The target is an anti-sigma factor from Gordonia.

Target sequence: MDSDVVELSVEAVSGRIAVVRNLVEAVLLAEDFGLDTIADVKIGVDEACTQLVAAAPPRARLRLHLTTGAEYARVTVCCDIDGDDLDQTGFGWYVITSVADDADIAYLDGTHGREARITMTAHRD

Starting binder sequence: SRRERLLRAVHEYYLRKYGITNPIWAHLLRRVLEKAIREGVITQEDFDELVRQFMVFKRERSGDLAQ

Folding the sequences together gives this model.
């Protein structure tokens, strides 16, 4: 109980991204984050989920891990992916890095390819 | 040019992802363009013009109060 952690798992499909975005907003509002920071995180999460869904194999799950603290929020969104690394040269990544204080992609080995994890940090305003 | 590619990408992203009625679009536009200014891709004049255009459009469509 030393940190507030919220976890969510949904189908990795476009129709579920709004659920993820709305949960993030609700949690950050409850933790008294400023509206600009909340907007930043919503935008970043929406784009991260979009990229993960586009890369996901059939029946993959989109999983979110949100941690809030005194100075910042940290969001990790992950999903199994098929094929190549996510595109960090595209405009989607540019959006994420425009709204996040820090953002990173990590890959973990899996049975049928890899799991991509996008982590973003947003500072409390 | 880098400027032209960025502005095209912003337009395509706007049309594809959020649509013209999404209330957070103004915030996204500001953040992206602020980064582009820091990187020297666009000028402050470009930024002011785009933000002004978006803020007028947002008020007409969403009824939001101006910032």
């Amino acid at each position: 109980m030393d940190s507030d952690v919220v976890e969510l798992s949904v189908e990795a499909v476009s129709g579920r991204i709004a659920v993820v975005r709305n949960l993030v907003e609700a949690v950050l509002l409850a933790e008294d984050f400023g509206l600009d920071t909340i907007a930043d995180v919503k935008i970043g999460v929406d784009e991260a989920c979009t990229q993960l869904v586009a890369a996901a194999p059939p029946r993959a799950r989109l999983r979110l891990h949100l941690t809030t603290g005194a100075e910042y929020a940290r969001v990790t969104v992950c999903c199994d992916i098929d094929g190549d690394d996510l595109d960090q040269t595209g405009f989607g990544w540019y959006v994420i890095t425009s709204v996040a204080d820090d953002a990173d992609i990590a890959y973990l080995d899996g049975t049928h390819g890899r799991e991509a994890r996008i982590t973003m940090t947003a500072h409390r305003d | 040019s880098r400027r032209e590619r960025l502005l095209r990408a912003v337009h395509e992203y706007y049309l594809r992802k959020y649509g013209i009625t999404n209330p957070i679009w103004a915030h996204l536009l500001r953040r992206v363009l602020e980064k582009a200014i820091r990187e020297g891709v666009i000028t402050q004049e470009d930024f002011d013009e785009l933000v002004r255009q978006f803020m007028v459009f947002k008020r007409e469509r969403s009824g939001d109060l101006a910032q």

All structures and binding outcomes here are computer predictions, with nothing measured in the lab.

The first design changes the binder's Ala9 to Trp and Ile24 to Trp, and is predicted to bind more weakly than the starting design, which remains the template, the best design so far. In the template, Ala9 on helix 1 lies against the target's Phe91, and Ile24 on helix 2 against its Ile43. The variant cannot be placed reliably, perhaps because one or both large indole rings lack room.

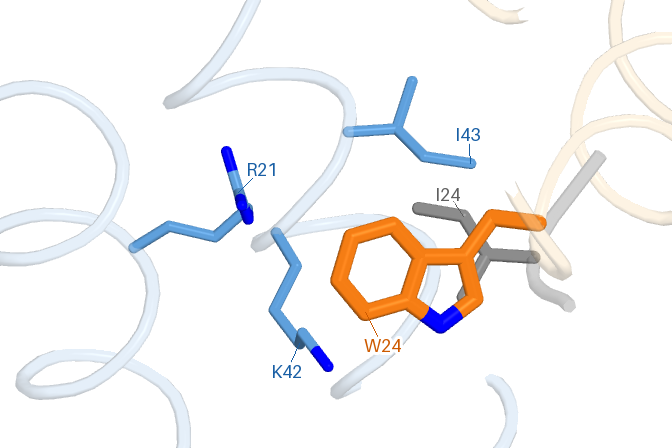
Ile24 to Trp near the target's Arg21, Lys42 and Ile43, with the old side chain gray, the new one orange and target residues blue. In every panel, a dashed line is a polar contact in that particular model; the description keeps to bonds found in a majority of the models.

With Tyr13 to Asn, Val32 to His and Ala36 to Met, predicted recognition is far poorer than in the template. Tyr13 on helix 1 hydrogen bonds to the target's Glu47 and touches its Phe91 and Val95. On helix 2, Val32 rests on the target's Phe91, Tyr94 and Val95, while Ala36 hydrogen bonds to that tyrosine through its backbone. No dependable complex emerges; polar Asn and His may suit this hydrophobic patch poorly.

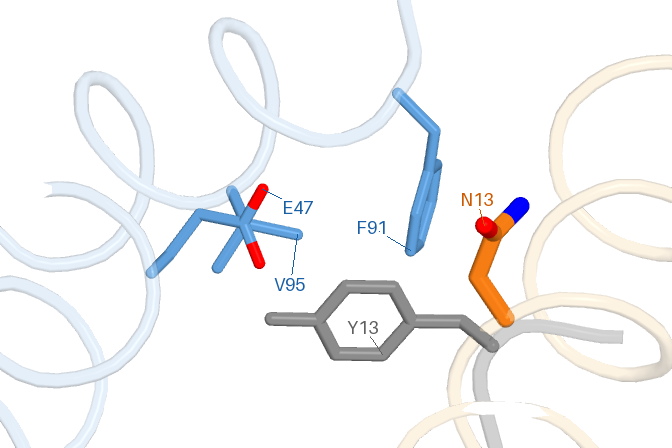
Tyr13 to Asn, with the target's Glu47, Phe91 and Val95.

As for Arg31 to Thr and Ala36 to Leu, predicted binding suffers greatly. Arg31, on helix 2, forms a salt bridge with the target's Asp40 and lies against its Val99. Threonine has neither the charge nor the reach for this, and leucine may crowd the backbone's approach to the target's Tyr94, though the model is too uncertain to show either effect.

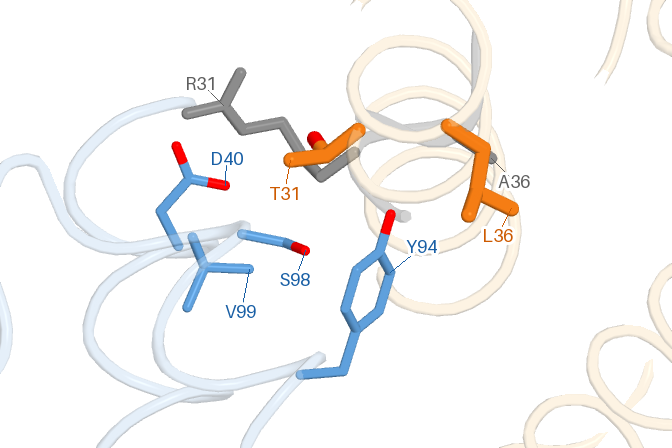
Arg31 to Thr and Ala36 to Leu, with the target's Asp40, Tyr94, Ser98 and Val99.

For Leu6 to Phe and Val32 to Phe, the computed verdict is weaker binding. Leu6, on helix 1, only grazes the target's Phe91 and Tyr94, whereas Val32 is nestled against them. The variant's position is unresolved, which suggests that adding aromatic bulk is not enough to fit an aromatic patch.

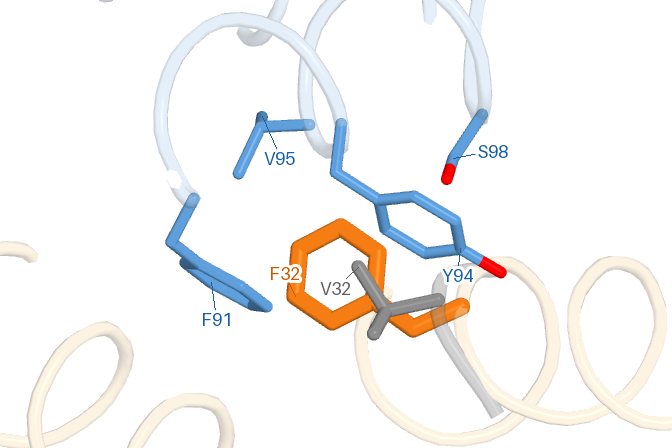
Val32 to Phe, with the target's Phe91, Tyr94, Val95 and Ser98.

The design with His27 to Lys, Arg31 to Lys and Lys35 to Asn is modelled as a much weaker binder. All lie along helix 2. His27 hydrogen bonds to the target's Asp40 and touches its Asp36, Ala39 and Ile43, while Lys35 stretches across its Tyr94, Thr97 and Ser98. No clear binding mode remains. Lysine keeps Arg31's charge but lacks its flat guanidinium group, and asparagine is probably too short to replace Lys35.

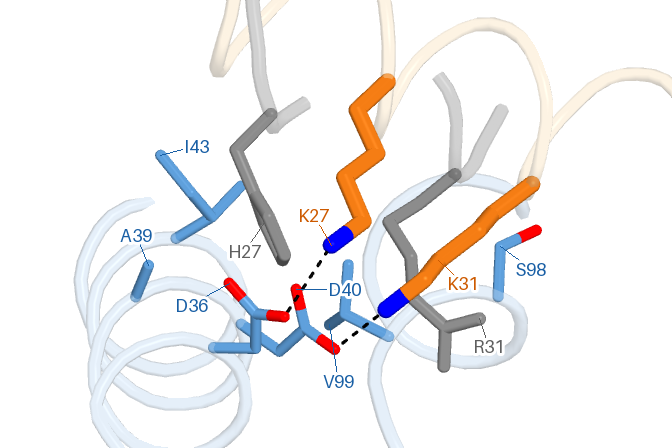
His27 to Lys and Arg31 to Lys, with the target's Asp36, Ala39, Asp40, Ile43, Ser98 and Val99.

With Ala9 to Ile and Val10 to Leu, predicted recognition improves, and this design becomes the template. Both original residues touch the target's Phe91. Ile9 still does, plausibly with more hydrophobic surface, but Leu10 has no lasting contact. Elsewhere on helix 1, Arg5 reaches that phenylalanine and Tyr14 takes over from Tyr13 at the target's Glu47. The gain cannot be assigned to either substitution alone.

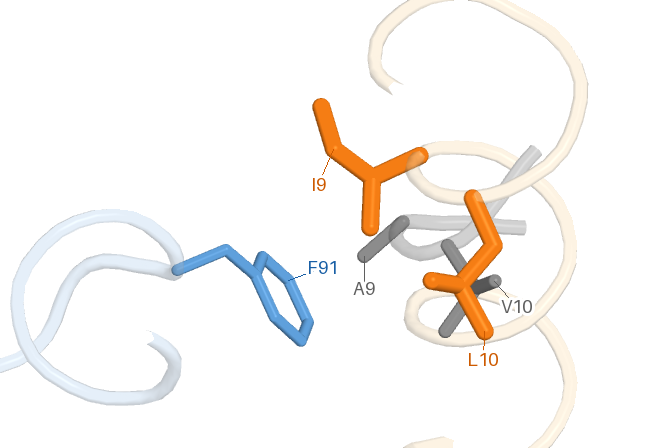
Ala9 to Ile and Val10 to Leu, with the target's Phe91.

In the case of Arg31 to Lys and Lys35 to Glu, predicted binding drops sharply, and the variant has no trustworthy placement. Lysine may not reproduce arginine's salt bridge to the target's Asp40, while glutamate shortens the side chain lying over its Tyr94 and brings negative charge to an already acidic protein.

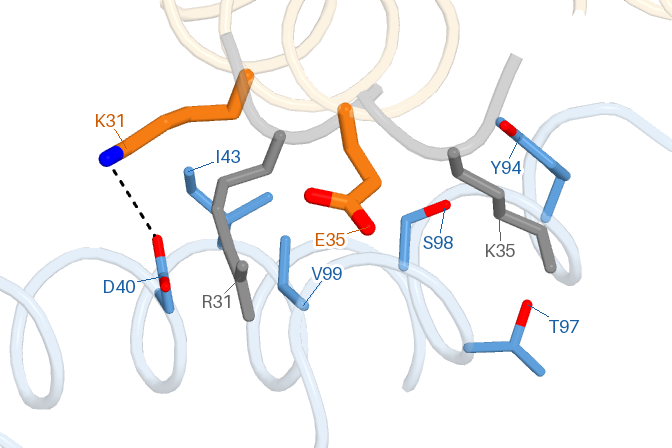
Lys35 to Glu and Arg31 to Lys, with the target's Asp40, Ile43, Tyr94, Thr97, Ser98 and Val99.

The computed verdict on Tyr18 to Val, Ile24 to Leu and Arg30 to His is much stronger binding, so all are carried into the template. Leu24 keeps isoleucine's contacts with the target's Ala39 and Ile43 and adds its Lys42, perhaps because leucine branches farther from the backbone. The others are peripheral: position 18 on helix 1 goes from brushing the target's Ile43 and Asp46 to brushing its Arg21, and position 30 on helix 2 loses a faint contact with its Asp36. The binder's Tyr13 also returns to the target's Glu47, and Leu10 meets its Phe91.

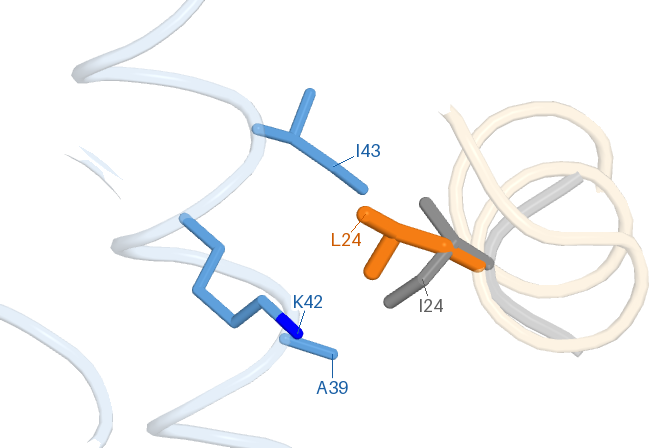
Ile24 to Leu, with the target's Ala39, Lys42 and Ile43.

The design with Leu24 to Ile and Phe57 to Tyr appears in the model to be a far weaker binder, with no settled position. It gives up the leucine lying on the target's Ala39, Lys42 and Ile43. Phe57, on helix 3, has no stable target contact in the template, so the contacts say little about its part.

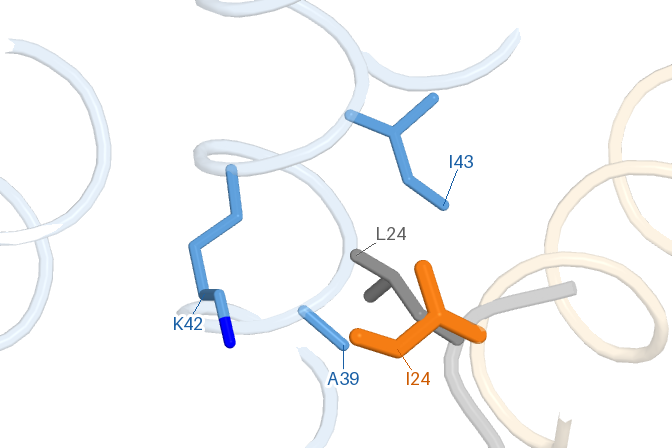
Leu24 to Ile, with the target's Ala39, Lys42 and Ile43.

With Lys17 to Arg and Arg31 to Met, predicted recognition falls far below the template's. Lys17, on helix 1, forms salt bridges with the target's Asp46 and Glu47 and hydrogen bonds to its Thr50. Besides its own salt bridge, Arg31 in this template hydrogen bonds to the backbone of the target's Ser98. The variant's complex is uncertain, but methionine can replace neither of Arg31's polar interactions.

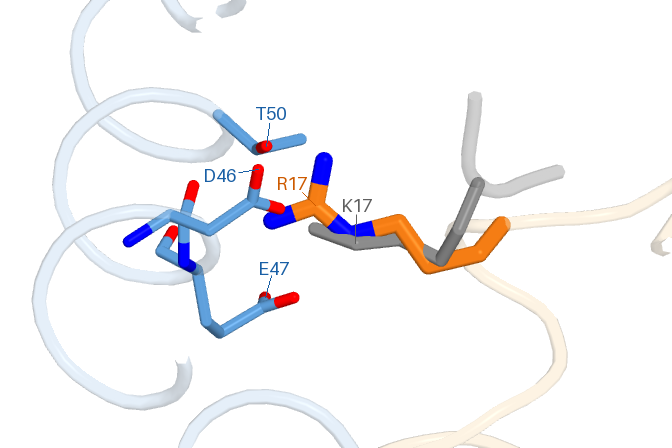
Lys17 to Arg, with the variant laid onto the template's pose beside the target's Asp46, Glu47 and Thr50.

As for Tyr13 to Leu and Glu39 to Leu, predicted binding suffers badly. Leu13 keeps contact with the target's Phe91 but has no hydroxyl for its Glu47. On helix 2, Leu39 loses glutamate's hydrogen bond to the target's Tyr94 and makes no steady contact. The binder shifts, and new helix 1 contacts with the target's aromatic residues apparently fail to offset these losses and that of Lys17's salt bridges.

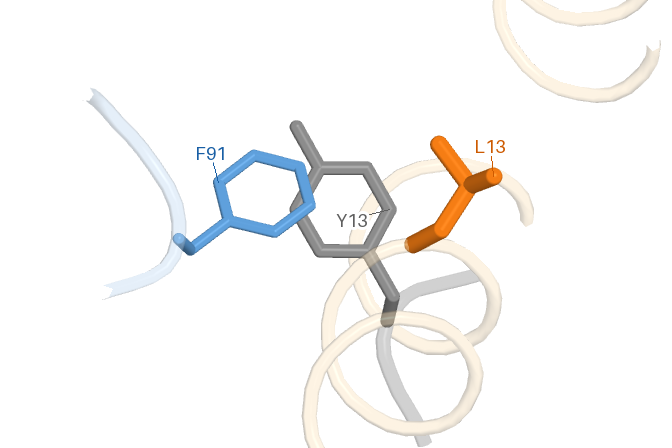
Tyr13 to Leu beside the target's Phe91, with the old binder laid onto the new pose.

For Val18 to Ser and Leu24 to Ile, the computed verdict is much weaker binding, again without a credible complex. Val18 only skims the target's Arg21, so suspicion falls on the loss of Leu24's packing. Both designs that restore isoleucine fare poorly, although neither changes it alone.

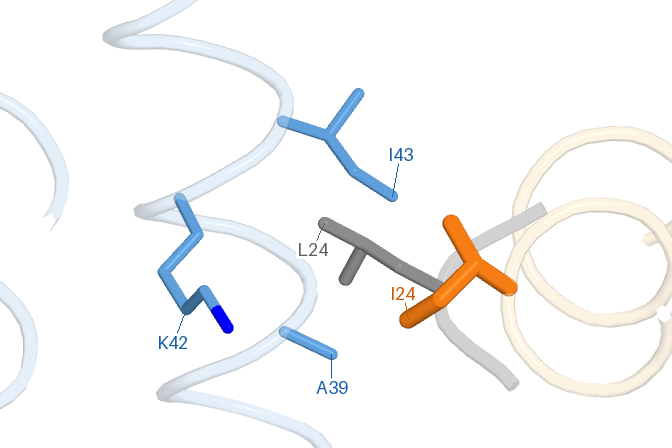
Leu24 to Ile, shown against the target's Ala39, Lys42 and Ile43.

The design with Lys17 to Asn and Gly19 to Gln is modelled as a far weaker binder. Asparagine cannot form Lys17's salt bridges. Gly19, in the loop after helix 1, hydrogen bonds through its backbone to the target's Arg21, and glutamine may resist the shape this requires. With no reliable structure, both explanations are tentative.

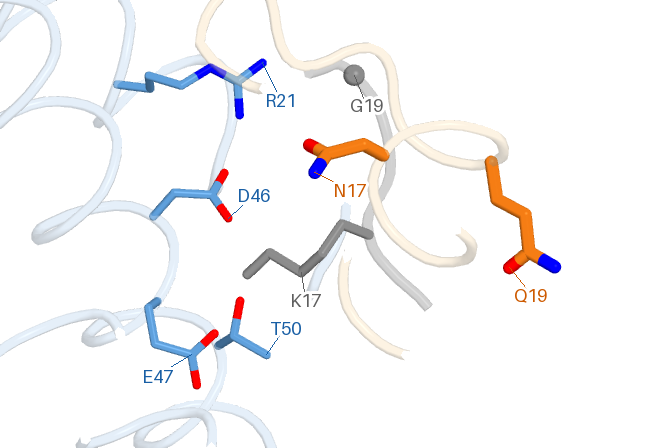
Lys17 to Asn and Gly19 to Gln, with the variant laid onto the template's pose beside the target's Arg21, Asp46, Glu47 and Thr50.

With Val32 to Leu and Lys35 to Thr, predicted recognition is much poorer and the placement doubtful. Both original residues touch the target's Tyr94. Leucine, like histidine and phenylalanine before it, may be too large for Val32's space, while threonine probably cannot span the surface that Lys35 covers.

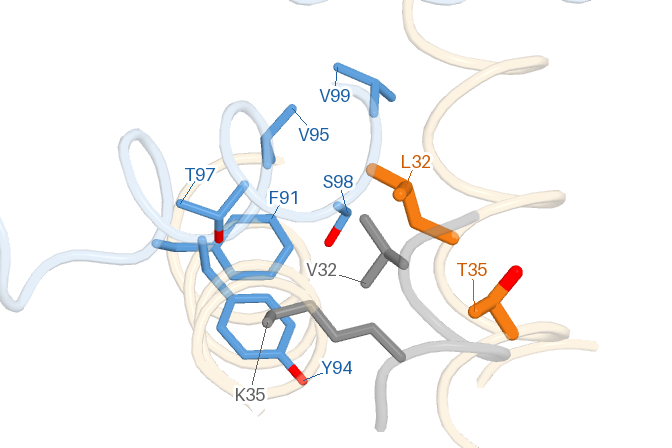
Val32 to Leu and Lys35 to Thr, with the variant laid onto the template's pose beside the target's Phe91, Tyr94, Val95, Thr97, Ser98 and Val99.

In the case of Leu28 to Phe and Arg31 to Asn, predicted binding declines steeply, leaving no convincing complex. Leu28, on helix 2, sits against the target's Ile43 and Val95, where a rigid ring may not fit. Short, neutral asparagine gives up the salt bridge to the target's Asp40.

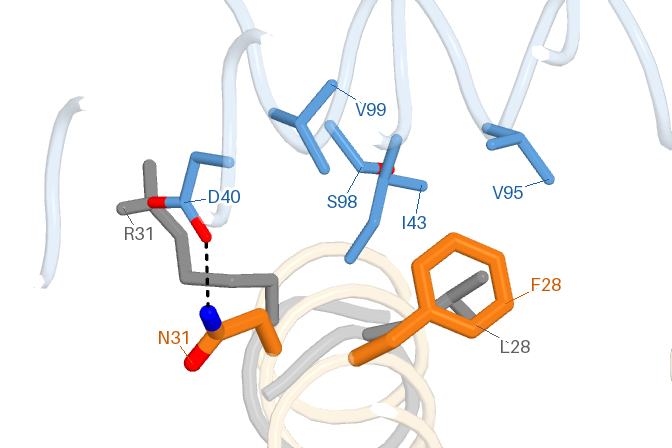
Arg31 to Asn and Leu28 to Phe, with the target's Asp40, Ile43, Val95, Ser98 and Val99.

The computed verdict on the binder's Asp46 to Gly and Phe57 to Tyr is stronger binding, and this design becomes the template. Neither helix 3 residue has a steady target contact beforehand, and Gly46 still has none. The binder repositions, however, so that Tyr57 hydrogen bonds to the target's Glu47 and lies against its Phe91 and Val95, much as Tyr13 once did. Leu50, Gln53 and Phe54 move onto the target's aromatic patch as Ile9 and Leu10 leave it. Tyr57 fared badly alongside Leu24 to Ile, so its value may depend on context, and Gly46 may contribute indirectly.

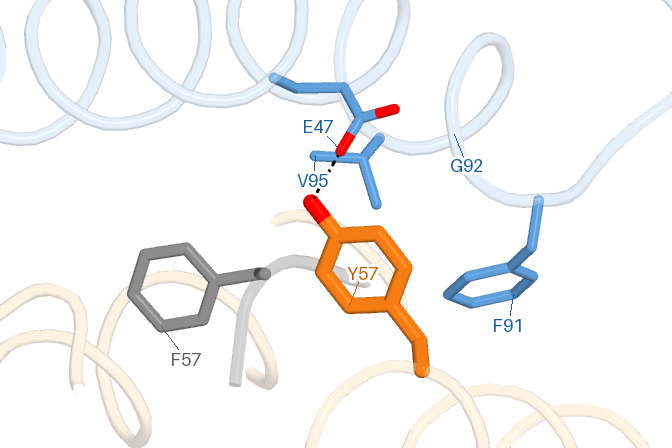
Phe57 to Tyr, with the old binder laid onto the new pose beside the target's Glu47, Phe91, Gly92 and Val95.

This last design is the best overall, with a confidently modelled interface and far stronger predicted binding than the start. It carries Ile9, Leu10, Val18, Leu24, His30, Gly46 and Tyr57.

Final binder sequence: SRRERLLRILHEYYLRKVGITNPLWAHLLHRVLEKAIREGVITQEGFDELVRQFMVYKRERSGDLAQ

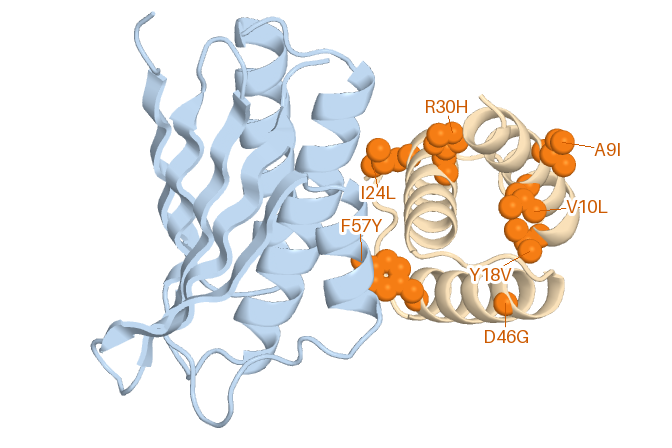
The final complex, with the target pale blue, the binder pale orange and side chains that differ from the start as orange spheres.

The predictions favor an interface anchored by the binder's helix 2. It needs leucines at 24 and 28 against the target's Ile43, and His27 and Arg31 to pair with its Asp40. Around the target's Tyr94, the preference is for compact Val32 and Ala36 and a long Lys35.

The models also favor hydrophobic cover for the target's Phe91 and Val95, and a tyrosine hydroxyl and a positive charge for its Glu47. Helix 1 supplies these at first. In the final design they come from the binder's Leu50, Phe54 and Tyr57 on helix 3 and Arg61 in the following loop.

The substitutions to avoid appear to be replacing Arg31, even with lysine, shortening Lys35, enlarging positions 28, 32 or 36, and trading Leu24 for isoleucine. Because every design combines substitutions, each of these preferences is an inference.